# Mutating a nanobody against a Porticoccus aldolase

The target is 2,4-dihydroxyhept-2-ene-1,7-dioic acid aldolase from Porticoccus, possibly a single domain of it.

Target sequence: MILAGIFINRLKVKQLNNMTTEAIVKTEFGALYLKKLCRHFAHKIPATISGSQGRIEFPFGPCRINVNDEQMHLHIEVDDAAEMDRAEQVVAEHLIRMANKDEPTVKWIRNNPALENTAI

Starting nanobody, numbered sequentially along the chain: QVQLQESGGGLVQAGGSLRLSCAASGSTFSGNMVTWYRQAPGKQREWVATMWGGSKTMYASSVEGRFTLSRDNAKNTVYLQMNSLKPEDTAVYYCNLDVHALDYWGQGTQVTVSS

Here is the predicted structure of the unmutated complex.
Amino acid sequence: MILAGIFINRLKVKQLNNMTTEAIVKTEFGALYLKKLCRHFAHKIPATISGSQGRIEFPFGPCRINVNDEQMHLHIEVDDAAEMDRAEQVVAEHLIRMANKDEPTVKWIRNNPALENTAI
Amino acid sequence: QVQLQESGGGLVQAGGSLRLSCAASGSTFSGNMVTWYRQAPGKQREWVATMWGGSKTMYASSVEGRFTLSRDNAKNTVYLQMNSLKPEDTAVYYCNLDVHALDYWGQGTQVTVSS
């Protein structure tokens, strides 16, 4: 029972500590980049755009994208903490390569409690 | 110089099986997204299956349960095992490797399923 409790707690801690990551990318071209990013991945995996929002269903977990006139909000959830480094790298690399109007930077914040409540 | 070569296509009766191979040079499949597509004459290219990290896979609903992705790292090759083939699976099958947001494609291999 204690070992089973510890195992379940490790899965919970893994879920909370290294299972989500977010970035606020400052750019006035967020709508353009949302479209480019989602269209690129839609040929490879399920991806959708609805207005100023996008969702890409990576095999490691979903990436949600929300844009406005000043920024892009990127949110990644992984099903295994070991996927997190590569998930962040893949999303940032694709965004940066597609960003032809400016040179945005991507700074990831993992397991941010303040952002977890804004599931828009 | 990433290059992909598909192989393993051919003619098979409905209900039969084929294993397609996608061999890569100039890059590896590890850490990169590998996708199989198919295109029948006069139709749009259709997503079939995607592999990530060597063990994570997603399948189109039309092939799920019948097709299985795997890889052999020593041969730098990804496989698409296709079982319970149907005439509607007839198409040219293409392998795609996404390396740092650049898409690389093979020449395709023909699969023909007779009824």
């Amino acid at each position: 029972m204690i070992l089973a409790g510890i195992f379940i707690n490790r899965l919970k801690v893994k879920q909370l500590n290294n299972m989500t990551t977010e970035a606020i990318v400052k750019t006035e071209f967020g709508a353009l980049y949302l479209k480019k990013l989602c269209r690129h991945f839609a040929h490879k995996i399920p991806a959708t755009i609805s207005g100023s929002q996008g969702r890409i269903e990576f095999p490691f977990g979903p990436c949600r994208i929300n844009v406005n006139d000043e920024q892009m909000h990127l949110h990644i959830e992984v099903d295994d903490a070991a996927e997190m480094d590569r998930a962040e790298q893949v999303v940032a690399e694709h965004l940066i390569r597609m960003a032809n109007k400016d040179e945005p930077t991507v700074k990831w914040i993992r397991n941010n409690p303040a952002l977890e409540n804004t599931a828009i | 110089q990433v290059q992909l070569q598909e192989s393993g296509g051919g003619l098979v009766q409905a209900g039969g099986s084929l294993r397609l191979s996608c061999a890569a040079s100039g890059s590896t499949f590890s850490g990169n997204m590998v996708t199989w597509y198919r295109q029948a004459p006069g139709k749009q290219r259709e997503w079939v299956a995607t592999m990530w990290g060597g063990s994570k896979t997603m399948y189109a609903s039309s092939v799920e349960g019948r097709f299985t992705l795997s890889r052999d790292n020593a041969k730098n090759t990804v496989y698409l095992q296709m079982n319970s083939l149907k005439p509607e699976d007839t198409a040219v099958y293409y392998c795609n490797l996404d390396v740092h947001a650049l898409d690389y494609w093979g020449q395709g291999t023909q699969v023909t399923v007779s009824s």

All structures and binding outcomes described here come from computation rather than experiment.

## Step 1: G31D/K56N

In the starting binder, which is the first template, Gly31 of CDR1 forms a backbone hydrogen bond to the target's Arg86. Lys56 of CDR2 lies against target Pro59, Phe60 and Glu83 and makes a salt bridge with Asp79. The predicted effect of G31D/K56N is strongly unfavorable for binding.

The variant has no reliable docked structure. Asparagine lacks lysine's reach and charge, which may matter near acidic residues, but either mutation could be responsible. The template is unchanged.

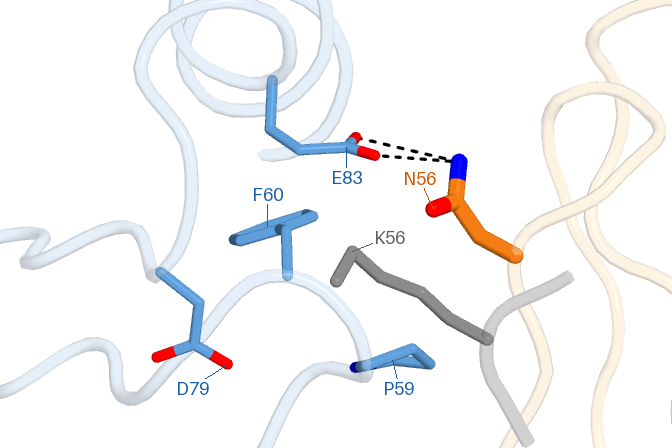
K56N beside target Pro59, Phe60, Asp79 and Glu83, with the old side chain gray, the new one orange and target residues blue. Dashes in these pictures mark polar contacts in a single prediction; a bond that most other predictions lack is treated as absent in the text.

## Step 2: V99L/H100R/L102E

These mutations lie in CDR3. Val99 has no stable target contact, His100 hydrogen-bonds to target Glu93 and, through its backbone, to Arg97, and Leu102 rests against that same arginine. For this binder, V99L/H100R/L102E is predicted to help binding.

Leu99 still has no lasting contact, Arg100 packs against Glu93, and Glu102 forms a salt bridge with Arg97. The binder's framework Tyr37 loses its packing against target His43. Better charge matching with the target helix is plausible, although no single mutation can be credited. All three enter the template.

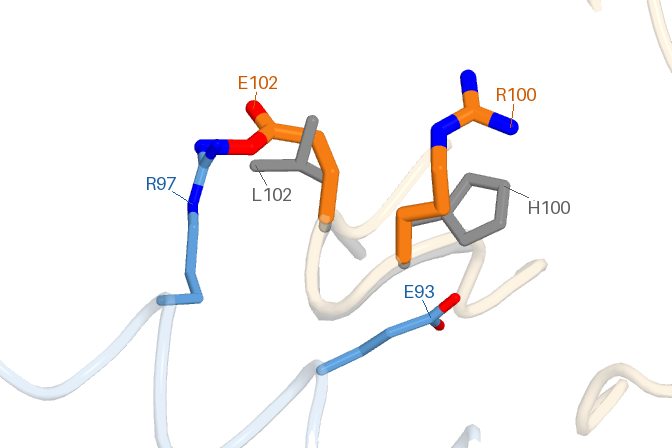
H100R and L102E with target Glu93 and Arg97.

## Step 3: E102W

E102W puts a large aromatic ring in place of the binder glutamate paired with target Arg97. With it present, the binder's hold on the target is expected to stay about the same.

Trp102 lies against Arg97, and binder Tyr37 again packs against target His43. An indole can interact well with arginine, so packing may compensate for the missing salt bridge. The template keeps Glu102.

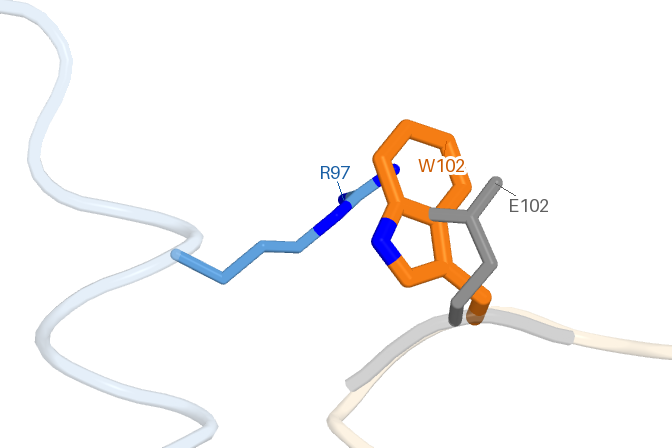
E102W next to target Arg97.

## Step 4: G53A/M58R/R100Y

In the binder's CDR2, Gly53 has no stable contact, while Met58 covers target Ile45, Pro46 and Pro59. Arg100 in CDR3 lies against target Glu93. Once G53A/M58R/R100Y is made, the modelled interaction is severely undermined.

Ala53 reaches target Arg86, Tyr100 stays against Glu93, and binder Asp98 gains a salt bridge with target Lys44. Arg58, however, retains only Pro46. A charged group may suit that nonpolar patch poorly, though the other mutations could also contribute. None is kept.

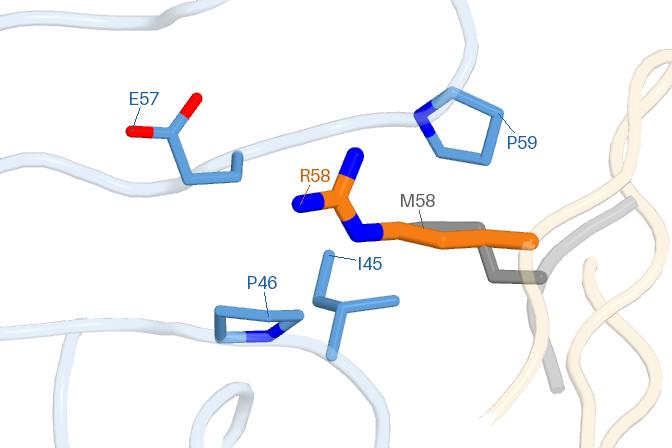
M58R among target Ile45, Pro46, Glu57 and Pro59.

## Step 5: G31Q/K56F

Binder Gly31 only grazes target Arg86 in this template, and Lys56 retains its salt bridge to Asp79 and its packing against Pro59, Phe60 and Glu83. Here G31Q/K56F sharply lowers predicted binding.

Gln31 makes a backbone hydrogen bond to Arg86, but Phe56 touches only Pro59. Binder Trp52 gains contact with target Phe58 while losing its hydrogen bond to Glu83, and binder Met33 and Thr50 lose their packing against Phe58 and Ile45, respectively. Removing the lysine may unsettle the surrounding interface, though Gln31 could share the cost. The template stands.

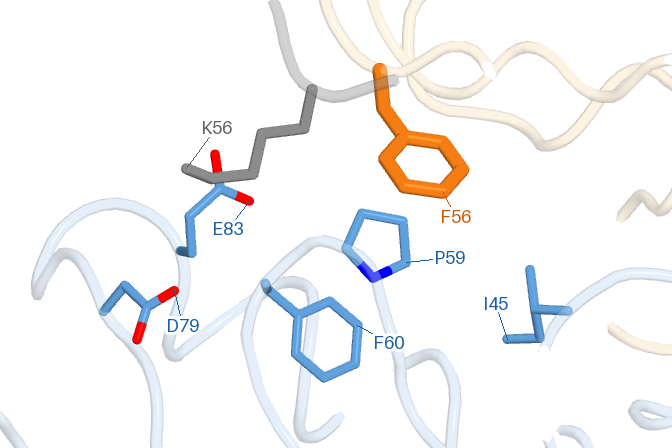
K56F with target Ile45, Pro59, Phe60, Asp79 and Glu83.

## Step 6: K56M

K56M alone exchanges the CDR2 lysine that bridges to target Asp79 for an uncharged chain of similar length. Its computed effect on binding is highly unfavorable.

No dependable binding geometry emerges. Methionine could in principle mimic lysine's packing against target Pro59 and Phe60, so the result suggests that the positive charge near Asp79 and Glu83 matters. Lys56 stays.

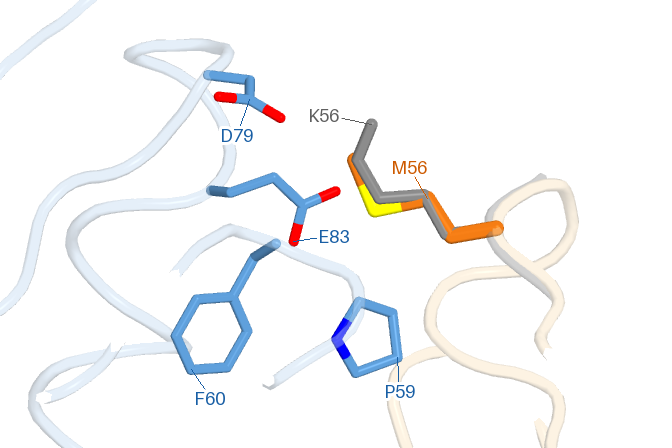
K56M near target Pro59, Phe60, Asp79 and Glu83.

## Step 7: T50L

Thr50 of the binder's CDR2 hydrogen-bonds to the backbone of target Lys44 and touches Ile45. In this binder, T50L is expected to help binding.

Leu50 packs against Lys44, and binder Asp98 gains a salt bridge to that lysine. In exchange, binder Asn96 loses its hydrogen bond to Lys44, Met33 leaves target Phe41, and Met58 leaves Pro46. Leucine may cradle the lysine's hydrocarbon stem and help position its charged tip, which could outweigh the lost hydrogen bonds. Leu50 joins the template.

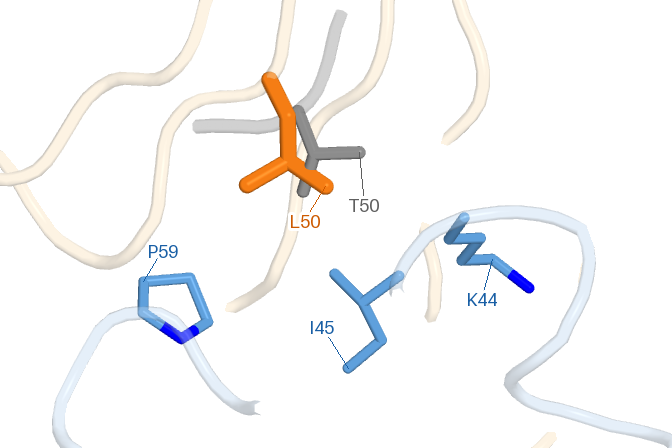
T50L with target Lys44, Ile45 and Pro59.

## Step 8: F29L/S30G

Neither Phe29 nor Ser30, both in the binder's CDR1, has a persistent target contact. Provided F29L/S30G is present, the binder's hold is predicted to tighten.

Leu29 and Gly30 make no lasting contact either, so the contacts do not explain the gain. A change in loop shape or flexibility is one possibility. Both mutations are carried forward.

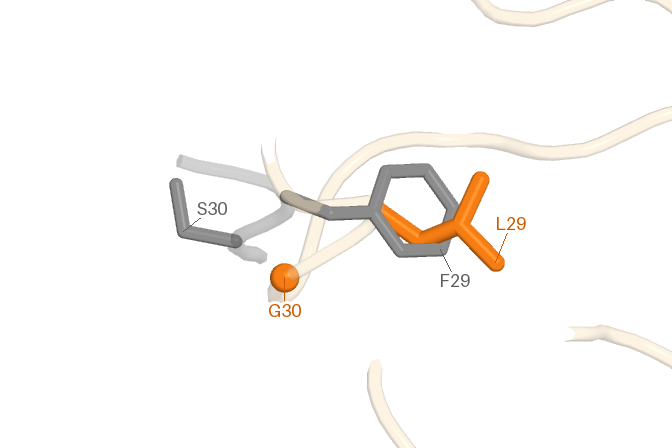
F29L and S30G, with no target residue close enough to be drawn.

## Step 9: K56F

K56F is now made alone, at a binder lysine that still pairs with target Asp79 and lies along Pro59, Phe60 and Glu83. Once it is made, the predicted interaction is greatly weakened.

Phe56 again contacts only Pro59. Binder Trp52 picks up target Phe58 but loses its Glu83 hydrogen bond and Arg86 packing. Binder Met33 gains target Phe41, while Asp98 loses packing against Lys44. As with asparagine and methionine, the missing positive charge is a likely cause. The template retains Lys56.

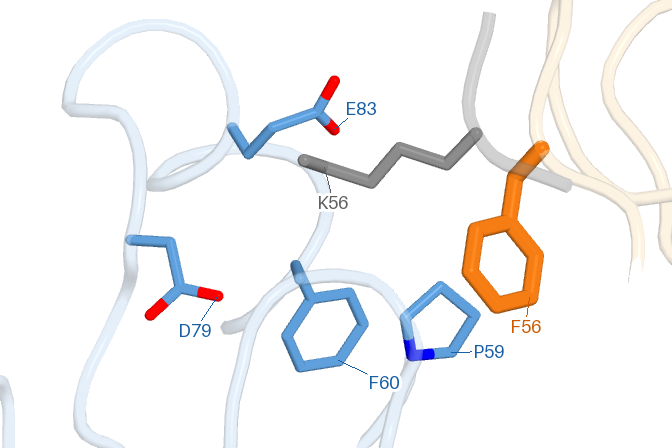
K56F alongside target Pro59, Phe60, Asp79 and Glu83.

## Step 10: M33V/N96Q/D98Q

Binder Met33 in CDR1 packs against target Lys44 and Phe58. In CDR3, Asn96 brushes Lys44, while Asp98 forms a salt bridge with it, hydrogen-bonds to target His40 and His94, and packs against Lys44 and His94. Here M33V/N96Q/D98Q lowers computed binding by a wide margin.

The variant cannot be placed on the target with confidence. Glutamine removes the charge at position 98 and valine shortens the reach at 33, but their effects cannot be separated from that of N96Q. All three are discarded.

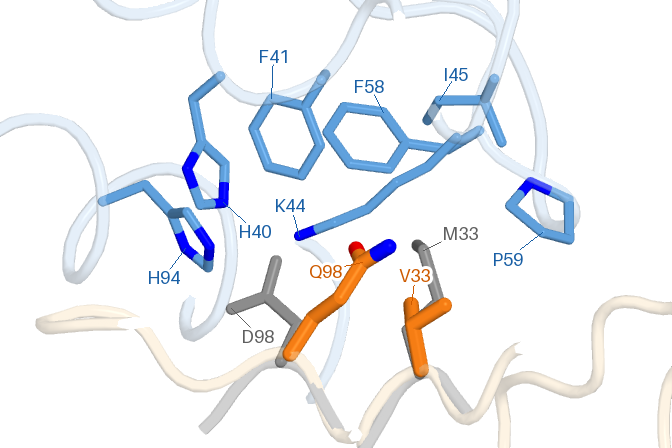
D98Q and M33V laid onto the earlier design's pose, with target His40, Phe41, Lys44, Ile45, Phe58, Pro59 and His94.

## Step 11: S55T/E102I

Binder Ser55 in CDR2 has no regular target contact, and Glu102 both packs against and forms a salt bridge with target Arg97. The predicted effect of S55T/E102I is roughly neutral for binding.

Thr55 just reaches target Glu83, and Ile102 keeps the packing against Arg97. Nonpolar contact with the arginine appears sufficient, unless the two mutations offset each other. Neither is adopted.

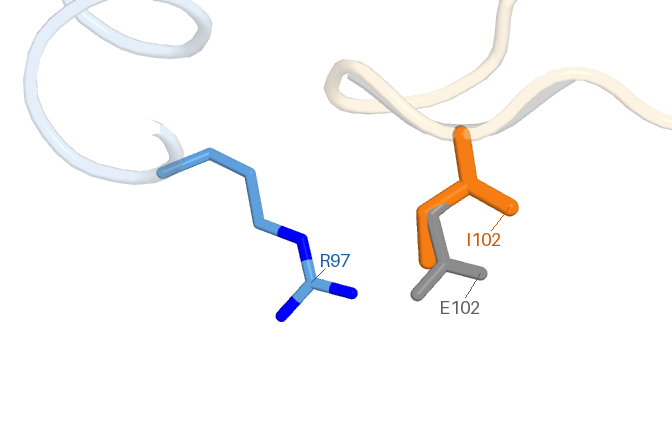
E102I beside target Arg97.

## Step 12: D98L/R100N/E102R

In the binder's CDR3, Asp98 engages target His40, Lys44 and His94, Arg100 lies against Glu93, and Glu102 pairs with Arg97. For this binder, D98L/R100N/E102R is predicted to hinder binding severely.

The nanobody docks differently. Leu98 only skims target Arg55, Arg64, His75 and Glu77, Asn100 makes a backbone hydrogen bond to Glu77, and Arg102 finds no stable partner. Removing or reversing these charges probably spoils the match to the original site, where Arg102 would face another arginine. The template is retained.

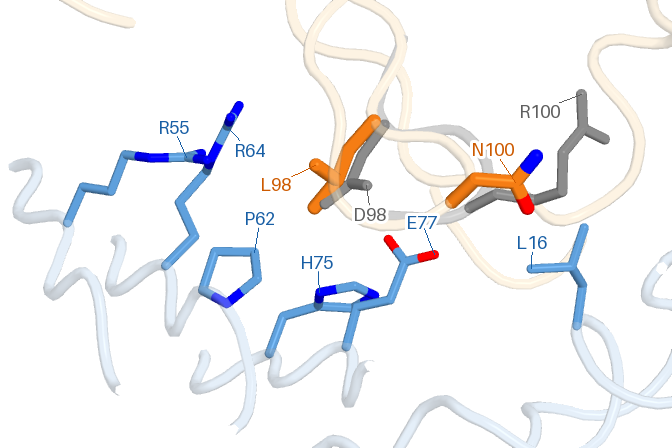
D98L and R100N, with the old binder laid onto the new pose, near target Leu16, Arg55, Pro62, Arg64, His75 and Glu77.

## Step 13: E102I

E102I by itself replaces the binder's acidic partner for target Arg97 with a branched hydrocarbon. With Ile102 present, predicted binding holds about steady.

The isoleucine rests against Arg97, and binder Asp103 gains a hydrogen bond to target His43. Together with the tryptophan variant, this suggests that the salt bridge is dispensable when packing remains. Glu102 stays in the template.

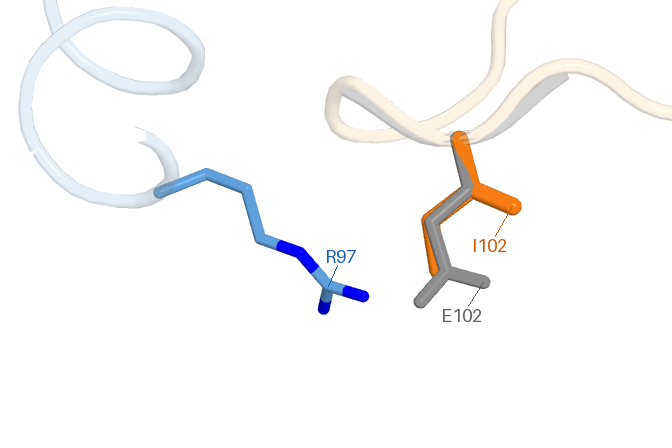
E102I with target Arg97.

## Step 14: W52M/R100W

Trp52 in the binder's CDR2 packs against target Pro59, Phe60, Arg86 and Val90 and hydrogen-bonds to Glu83. Arg100 in CDR3 contacts target Glu93. Once W52M/R100W is made, the computed interaction is heavily undermined.

Met52 keeps Pro59, Phe60 and Val90 but loses Arg86 and the hydrogen bond. Trp100 touches Glu93 and Arg97, binder Met33 gains target Phe41, and Leu50 and Met58 gain Pro59. The added packing may not make up for the broad indole and its hydrogen-bond donor, or for the positive charge at 100. Neither mutation is kept.

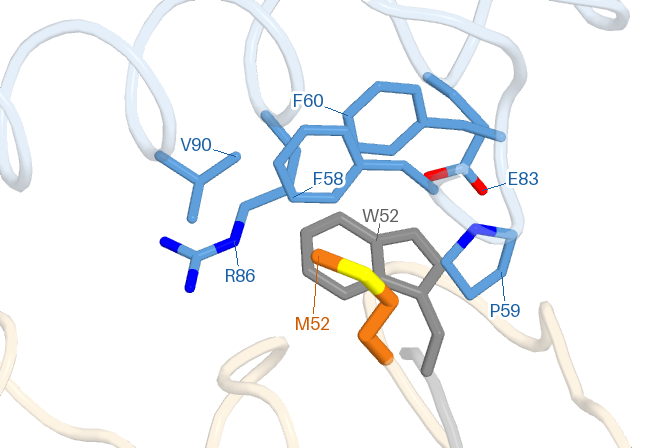
W52M amid target Phe58, Pro59, Phe60, Glu83, Arg86 and Val90.

## Step 15: N96Y/D98Y/R100Y

Tyrosines replace three CDR3 residues of the binder: Asn96 at the edge of target Lys44, Asp98 among His40, Lys44 and His94, and Arg100 against Glu93. Here N96Y/D98Y/R100Y greatly reduces expected binding.

Modelling yields no trustworthy complex. Bulky rings may crowd the polar site around Lys44, and the charges at 98 and 100 disappear too, so the cause is not isolated. The template is unchanged.

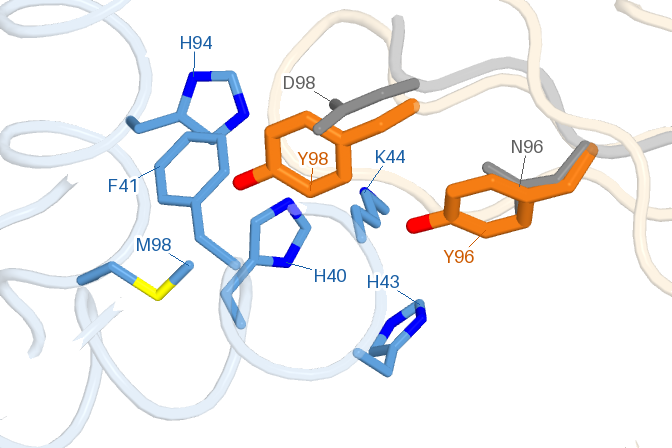
D98Y and N96Y laid onto the earlier design's pose, with target His40, Phe41, His43, Lys44, His94 and Met98.

## Step 16: W52N/N96L/D98S

Binder Trp52 spans target Pro59, Phe60, Glu83, Arg86 and Val90. Asn96 lightly contacts target Lys44, and Asp98 links that lysine with His40 and His94. The predicted effect of W52N/N96L/D98S is strongly unfavorable for binding.

No convincing docking arrangement is found. Asparagine offers far less surface than tryptophan and serine cannot form a salt bridge, so both regions may be weakened together, with Leu96's share unknown. These mutations are set aside.

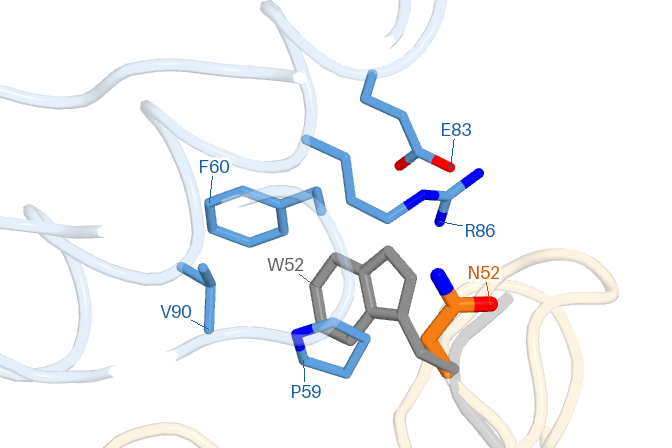
W52N laid onto the earlier design's pose, with target Pro59, Phe60, Glu83, Arg86 and Val90.

## The final design and what the target favors

The best design is the template from step 8, carrying F29L/S30G/T50L/V99L/H100R/L102E. Its interface is modelled with confidence, and its predicted binding is far better than that of the starting nanobody.

Final sequence: QVQLQESGGGLVQAGGSLRLSCAASGSTLGGNMVTWYRQAPGKQREWVALMWGGSKTMYASSVEGRFTLSRDNAKNTVYLQMNSLKPEDTAVYYCNLDLRAEDYWGQGTQVTVSS

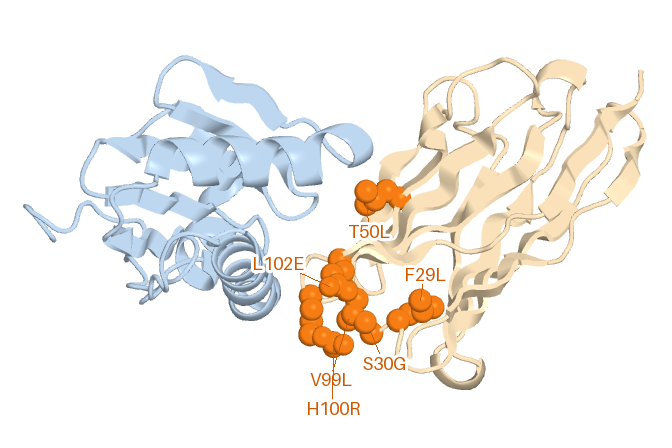
The whole final complex, with the target pale blue, the binder pale orange and side chains that differ from the start as orange spheres.

The predictions favor a binder that surrounds target Lys44. Binder Met33, Trp47 and Leu50 pack against it, while Asp98 and Asp103 pair with its charge. Leucine is preferred to threonine at 50. Binder Tyr37 and Trp47 add hydrogen bonds to the backbone of target His43 and Lys44, respectively. A short acidic side chain seems suited to position 98, where it also reaches target His40 and His94, although Asp98 is only ever replaced in combination.

In CDR2, the clearest predicted preference is for lysine at 56, with its stem against target Pro59 and Phe60 and its charge at Asp79. Tryptophan at 52 appears to suit the neighboring surface by combining broad packing with a hydrogen bond to Glu83, though it too is never mutated alone.

Binder position 102 is more permissive, since glutamate, tryptophan and isoleucine all lie against target Arg97 with similar predicted binding. Arg100 beside target Glu93 and Leu29/Gly30 away from the interface are favored as parts of their respective combinations.

The predictions argue against uncharged replacements for Lys56 and, less specifically, against combinations that remove Asp98, shrink Trp52 or replace Arg100.